# Antibody Fv designs against a KEOPS complex subunit

Target, a KEOPS complex subunit from Candidatus Hadarchaeia: MIQGDEMRMHAKITCTYADEQVCKAVVAALVPDNLRVPRGLRVSTIRDGKRAVTEVQLDGRVETLLATIDDVLACTLAAESML

Starting Fv: VH: EVQLVESGGGLVQPGGSLRLSCAASGFTFSNFYMNWVRQAPGKGLEWVGEIRNFGDEVTTHYAESVKGRFTISRDDSKNSLYLQMNSLKTEDTAVYYCAREKPGLGGSGGGDYHTSPWGQGTTVTVSS VL: DIVMTQTPLSLSVTPGQPASISCKSSQSLNFLGVFNGLNWVLQKPGQSPQRLIYEASNRDSGVPDRFSGSGSGTDFTLKISRVEAEDVGVYYCMQTFSPPTFGQGTKLEIK

Co-folded model of the target and the binder:
Amino acid sequence: MIQGDEMRMHAKITCTYADEQVCKAVVAALVPDNLRVPRGLRVSTIRDGKRAVTEVQLDGRVETLLATIDDVLACTLAAESML
Amino acid sequence: EVQLVESGGGLVQPGGSLRLSCAASGFTFSNFYMNWVRQAPGKGLEWVGEIRNFGDEVTTHYAESVKGRFTISRDDSKNSLYLQMNSLKTEDTAVYYCAREKPGLGGSGGGDYHTSPWGQGTTVTVSS
Amino acid sequence: DIVMTQTPLSLSVTPGQPASISCKSSQSLNFLGVFNGLNWVLQKPGQSPQRLIYEASNRDSGVPDRFSGSGSGTDFTLKISRVEAEDVGVYYCMQTFSPPTFGQGTKLEIK
């Protein structure tokens, strides 16, 4: 990896719900289920009205970012299925 | 040449305070996360804490054994890392090392503090 | 915190013979199938520690190829195919999640 140790990546995932209470429930379910993350990765999820906003910040490899995004989406689907 | 030089160690009584310094040279200090690791006499390595720049945030994390008593800070304009140690206990007696960590998730180019030269350490002795 | 357990704690080896050190973690060190957060560190007598292996199996630059790391999840091994006099010291495994923790160390000596 020629520049991997100097790469800084940011991803933002916004899920918009028709109902603010559904959004609140999804965000609440995601927070306790967040992965134990390695050093150099930060994942946060907050509610903005009817939007669940997850931010991923990472110094590292694209493969790790993609795996983290996949995991966030899988957890979001699981949380939605509980409603 | 990359160098890290720890200083500020000494003899102190239980309940006392010390401030350790780590002077960095030979690299762009602000591009690295920094760590403190200690080694009690005749014992293994123990991670003490870290300070990271990540995005617009500066964060610190500490081992449970020192949380609330130790504070890590850095001054990038002086290429310096600090460890403020308060309420010292005899269990804090150790050689203290600073180590840089290149940002990255455990990957091949990042997240290590032992491939760079560590300094010689600075000795803290807490005894009556 | 993740507890790291090394075996053996002491090892005495005839020069030219292999050595093997085991490290077990109390929780998986596999992150989403993309890496294992496990390093091997050597502290030679009178010296500061140095990393040998990162992400379980990758040798750092300048580390001889007689050193190899393997394992995944919770079980990891460092092997030295032919021990040399310069290999003496204490070997630590270290996990790289937050907070980082070290194994107890394995002291390697020459018989």

The site centred on the target loop from Arg36 to Leu41, with strand residues Arg42 and Gln57 to Asp59, loop residue Arg61, and a helix face from Glu63 to Asp71. Numbering is sequential along each chain. All structures and binding effects were computed, not measured.

## 1. Light-chain Glu55 to Tyr

Bearing the Glu55 to Tyr substitution in CDR-L2, the binder was predicted to bind far less strongly than the start. Glu55 had formed a salt bridge with target Arg61, which neutral tyrosine cannot replace. No reliable pose emerged, so this explanation remained an inference.

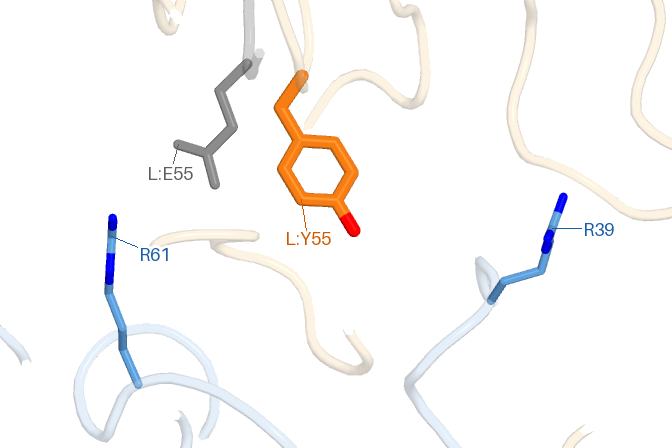
Light-chain Glu55 to Tyr, with the old side chain gray, the new one orange, and target Arg39 and Arg61 blue. Throughout, dashed lines are the polar contacts of just the one model drawn; the text counts only contacts that most of the models share.

## 2. Heavy-chain Glu101 to Leu

The model said Glu101 to Leu in CDR-H3 greatly weakened the interface. The variant could not be placed with confidence, but leucine removed a salt-bridge partner of target Arg39, probably leaving that charge less well compensated.

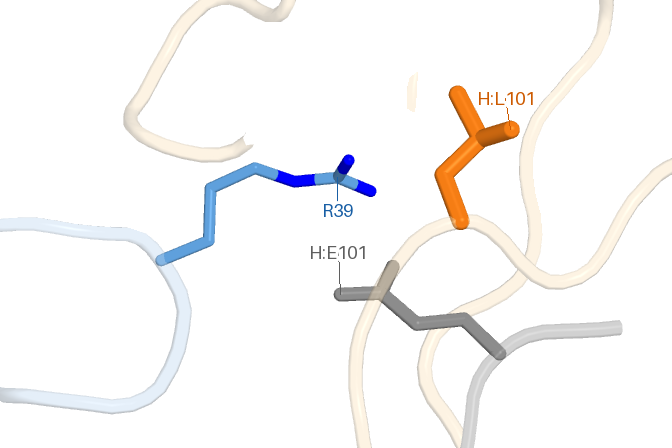
Heavy-chain Glu101 to Leu, laid onto the earlier pose, with target Arg39.

## 3. Light-chain Val34 to Asn

For Val34 to Asn in CDR-L1, the prediction was worse binding. Valine had rested against target Glu63 and Thr64. The more polar amide may have suited this helix surface poorly, though its position was uncertain.

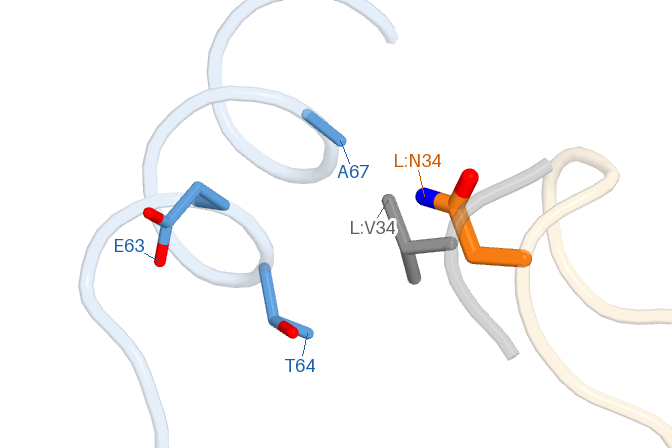
Light-chain Val34 to Asn, with target Glu63, Thr64 and Ala67.

## 4. Heavy-chain Arg52 to Thr; light-chain Leu32 to Gly

This variant was expected to bind about as well as the start. In CDR-H2, Thr52 removed a positive charge beside target Arg39 and hydrogen-bonded to target Arg42. In CDR-L1, Leu32 had covered target Ala67 and Asp71, whereas glycine only grazed Ala67. The pose shifted, and a gain may have offset a loss.

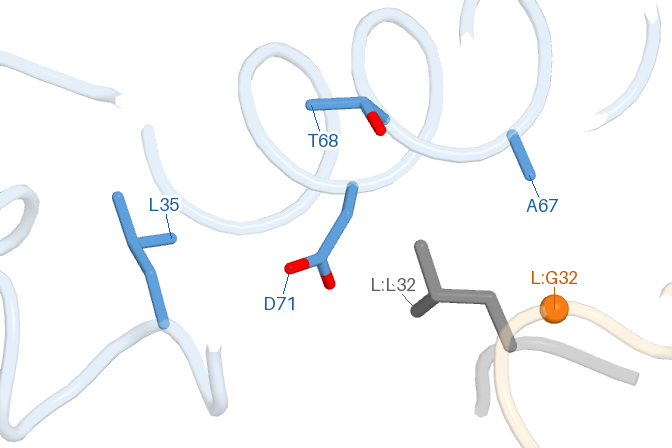
Light-chain Leu32 to Gly, with target Ala67, Thr68 and Asp71.

## 5. Heavy-chain Phe54 to Tyr

With Phe54 to Tyr in CDR-H2, computed binding roughly matched the start. Phenylalanine had touched target Gly40, Arg42, Gln57 and Leu58. Tyrosine kept only Gln57, suggesting that the ring's exact placement mattered little.

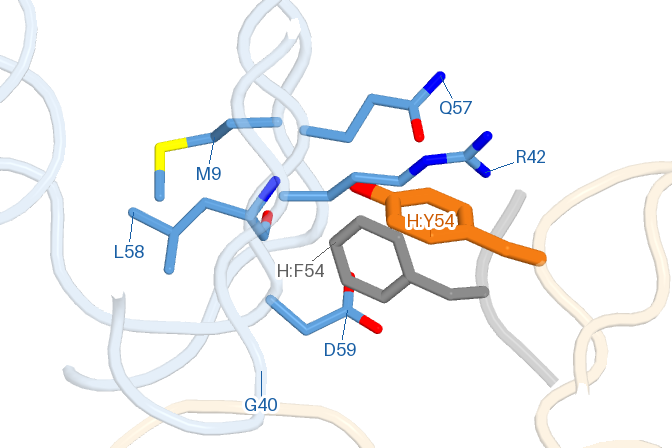
Heavy-chain Phe54 to Tyr, with target Gly40, Arg42, Gln57 and Leu58.

## 6. Heavy-chain Leu105 to Tyr; light-chain Val34 to Thr

Bearing both substitutions, the binder had essentially unchanged predicted strength. CDR-H3 Leu105 had nestled against target Pro38, Gly40, Leu41, Leu58 and Thr64, while tyrosine merely brushed target Asp59 and Gly60. The contacts did not explain this tolerance. Light-chain Thr34, shaped like valine, preserved the helix packing.

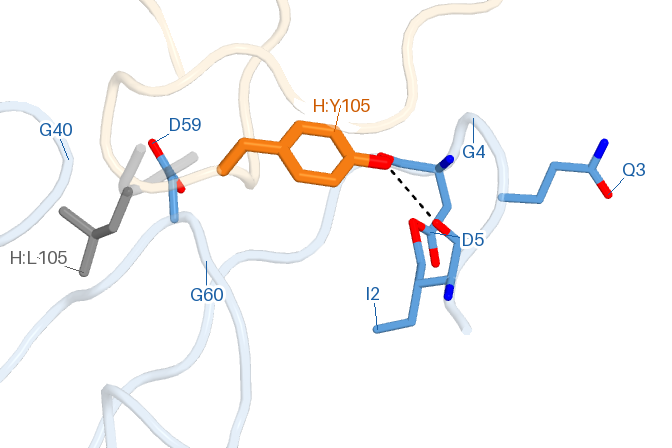
Heavy-chain Leu105 to Tyr, with target Gly40, Asp59 and Gly60.

## 7. Light-chain Gln27 to Tyr

According to the model, Gln27 to Tyr in CDR-L1 strengthened the interface, making this the best design so far. Glutamine's hydrogen bond to target Arg36 gave way to a glancing contact. Target Arg39 gained a backbone hydrogen bond with light-chain Phe97 but lost a hydrogen bond to heavy-chain Asn35. These exchanges did not clearly explain the gain.

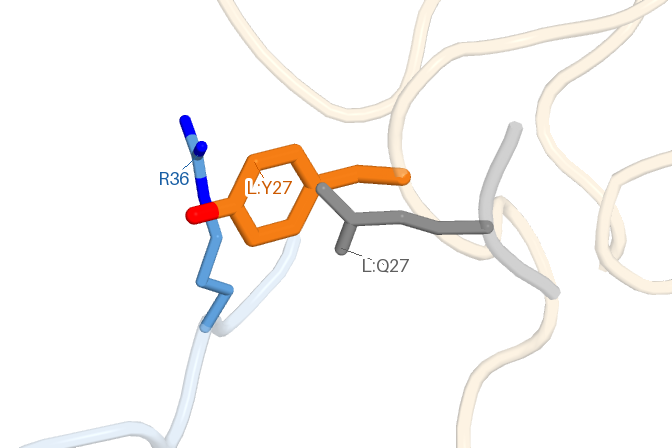
Light-chain Gln27 to Tyr, with target Arg36.

## 8. Heavy-chain Asn35 to Asp and Gly110 to Arg

The prediction for this pair was little change, and neither was kept. CDR-H1 Asp35 formed a salt bridge with target Arg39, and CDR-H3 Arg110 reached target Asp5, where glycine had made no stable contact. With heavy-chain Glu50 and Glu101 already present, another acid for that target arginine may have been redundant.

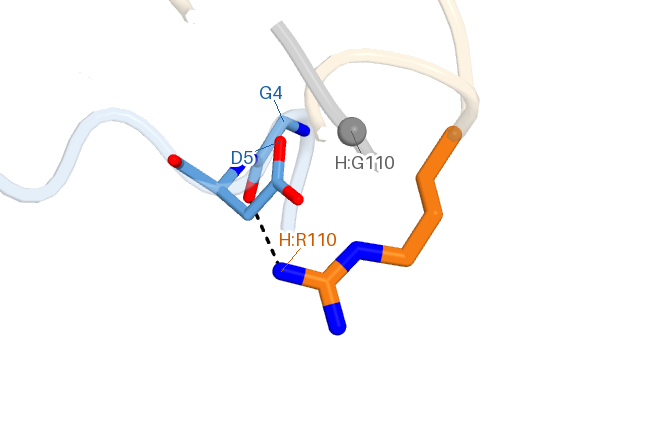
Heavy-chain Gly110 to Arg, with the old binder laid onto the new pose, and target Gly4 and Asp5.

## 9. Heavy-chain Gly110 to Leu; light-chain Phe31 to Ile

This variant was expected to bind far less tightly than the best design so far, and it had no dependable pose. CDR-L1 Phe31 had spanned target Val37, Pro38, Leu41 and Thr64, while heavy-chain Gly110 lacked a steady partner. Losing the ring was a plausible cause, but neither substitution was tested alone.

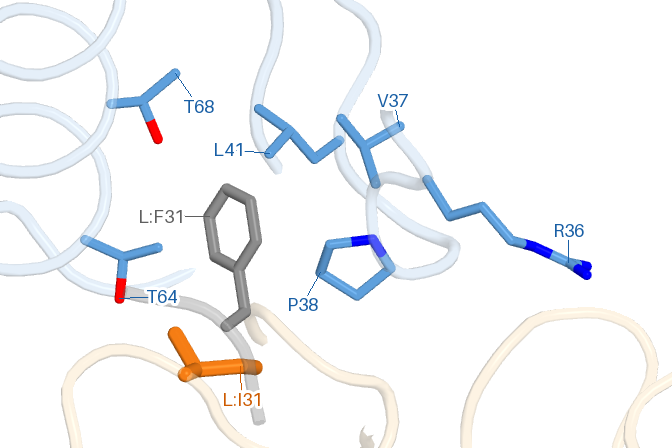
Light-chain Phe31 to Ile, laid onto the earlier pose, with target Val37, Pro38, Leu41 and Thr64.

## 10. Light-chain Phe31, Phe35 and Phe97 to Tyr

Computed binding was stronger than for the best design so far, and all three tyrosines were carried forward. Tyr31 kept its packing and added a hydrogen bond to target Thr68. CDR-L1 Tyr35 stayed against target Pro38, and CDR-L3 Tyr97 gained a hydrogen bond to the backbone of target Arg36. The hydroxyls apparently added polar contacts while largely preserving ring packing, although their individual contributions were unresolved.

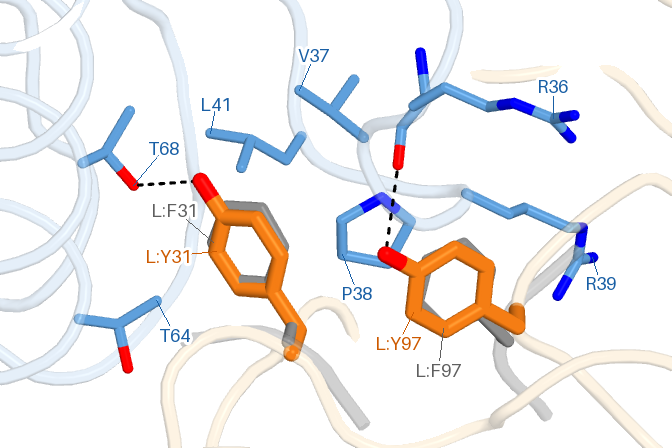
Light-chain Phe31 to Tyr and Phe97 to Tyr, with target Arg36, Pro38 and Thr68.

## 11. Heavy-chain Asn53 to Ser and Gly107 to Arg; light-chain Tyr31 to Asn

Bearing these substitutions, the binder was predicted to bind much less strongly, with no trustworthy pose. Light-chain Asn31 lacked the ring that had bridged the target's loop and helix. CDR-H3 Gly107 had skimmed target Arg61, so arginine there risked repulsion, while CDR-H2 Asn53 had made no lasting contact. The effects could not be separated.

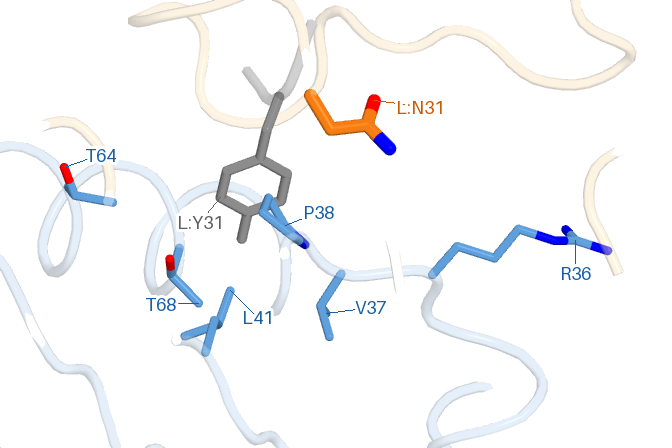
Light-chain Tyr31 to Asn, with target Pro38, Leu41, Thr64 and Thr68.

## 12. Heavy-chain Arg52 to Ser and Thr59 to Ser; light-chain Tyr27 to Phe

The model said this set left interface strength about the same, and it was not retained. Both CDR-H2 serines gained hydrogen bonds to target Arg42, and the positive charge beside target Arg39 disappeared. Light-chain Phe27 lay against target Arg36, as tyrosine had. However, light-chain Tyr97 lost its hydrogen bonds to the target backbone, perhaps cancelling any benefit.

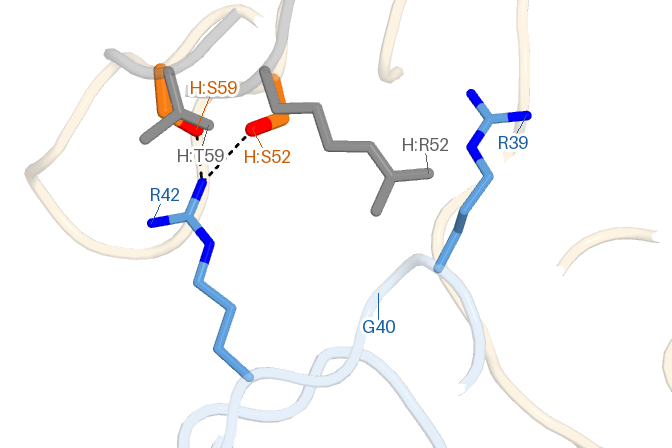
Heavy-chain Arg52 to Ser and Thr59 to Ser, with target Arg39, Gly40 and Arg42.

## 13. Light-chain Leu32 to Val

For Leu32 to Val, the prediction was far worse binding. Valine still met target Ala67 and Asp71, so the contacts left the drop unexplained. Shorter reach alone was an incomplete explanation, since glycine had been tolerated in design 4, albeit with another substitution and a shifted pose.

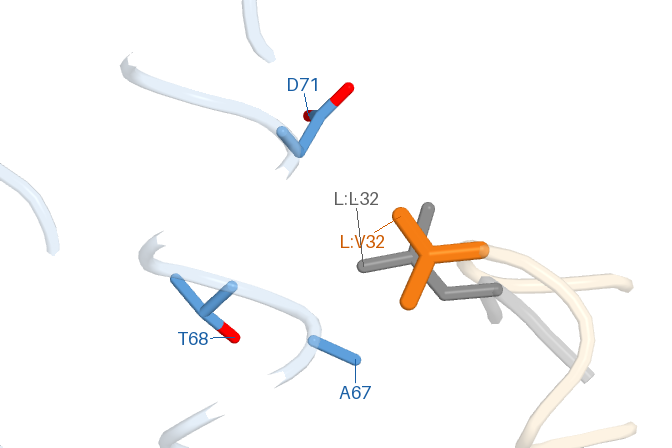
Light-chain Leu32 to Val, with target Ala67, Thr68 and Asp71.

## 14. Heavy-chain Gly106 to Tyr; light-chain Val34 to Ala

This variant was expected to bind much less tightly than the best design so far. Unlike glycine, CDR-H3 Tyr106 engaged target Arg39, Gly40 and Leu58 and hydrogen-bonded to the loop backbone. Light-chain Ala34 kept target Thr64 and made a backbone hydrogen bond to target Arg61, but lost target Glu63 and Ala67. Reduced helix packing or strain in CDR-H3 may have outweighed the new contacts.

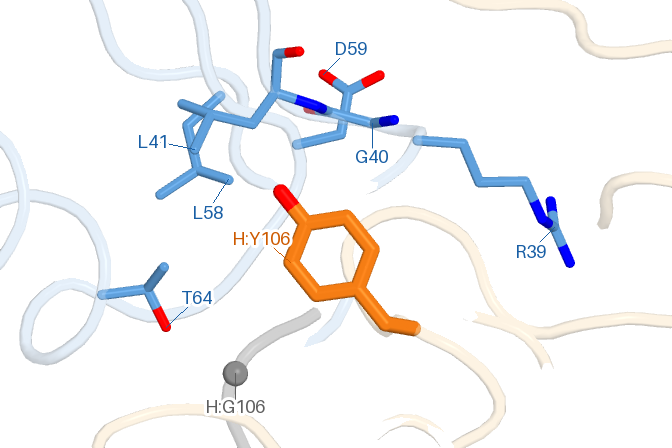
Heavy-chain Gly106 to Tyr, with the old binder laid onto the new pose, and target Arg39, Gly40, Leu41 and Leu58.

## 15. Heavy-chain Arg52 to Asn; light-chain Tyr27 to Gln

Computed binding exceeded that of the best design so far, and both substitutions were kept. Heavy-chain Asn52 made no persistent contact but presumably relieved repulsion with target Arg39. Restored light-chain Gln27 replaced ring packing with a hydrogen bond to target Arg36, which also gained bonds from light-chain Ser28 and Tyr97. Neither substitution could take sole credit: earlier Arg52 replacements had brought no net gain, and Tyr27 had outperformed glutamine in design 7.

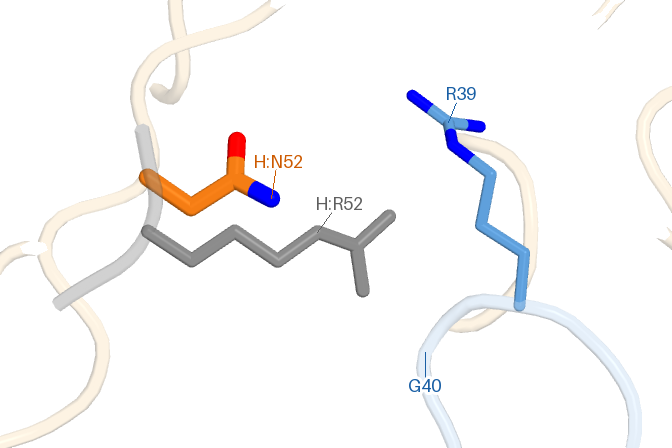
Heavy-chain Arg52 to Asn, with target Arg39 and Gly40.

## What the predictions favored

Design 15 was best overall, with far better predicted binding than the start and a confidently modelled interface. It carried heavy-chain Asn52 and light-chain Tyr31, Tyr35 and Tyr97.

Final Fv: VH: EVQLVESGGGLVQPGGSLRLSCAASGFTFSNFYMNWVRQAPGKGLEWVGEINNFGDEVTTHYAESVKGRFTISRDDSKNSLYLQMNSLKTEDTAVYYCAREKPGLGGSGGGDYHTSPWGQGTTVTVSS VL: DIVMTQTPLSLSVTPGQPASISCKSSQSLNYLGVYNGLNWVLQKPGQSPQRLIYEASNRDSGVPDRFSGSGSGTDFTLKISRVEAEDVGVYYCMQTYSPPTFGQGTKLEIK

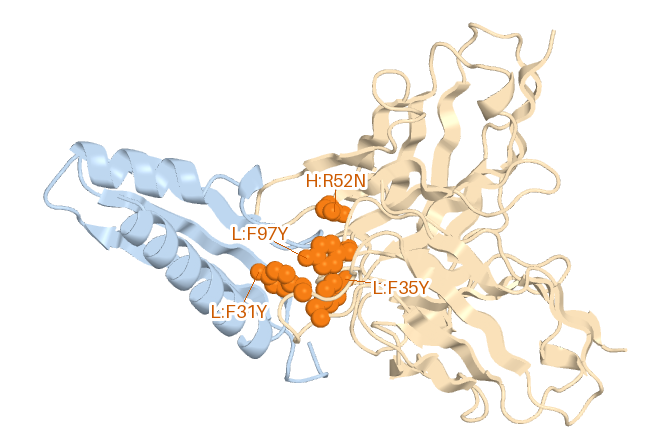
The final complex, with the target pale blue, the binder pale orange, and side chains differing from the start as orange spheres.

The predictions favored acids facing the target's arginines: heavy-chain Glu101 at Arg39 and light-chain Glu55 at Arg61. Heavy-chain Glu50 and Glu57 also formed salt bridges but were never varied. In the light chain, the favored set was tyrosines at 31, 35 and 97 around target Pro38, with Leu32 and a valine-shaped residue at 34 against the helix. Neutral heavy-chain Asn52 was favored together with light-chain Gln27, while heavy-chain 54 and 105 tolerated tyrosine.

Changes to avoid were removing either tested acid and introducing light-chain Val32 or Asn34. Combinations that removed the ring at light-chain 31 or put bulky residues at heavy-chain 106 or 107 also fared poorly in the predictions.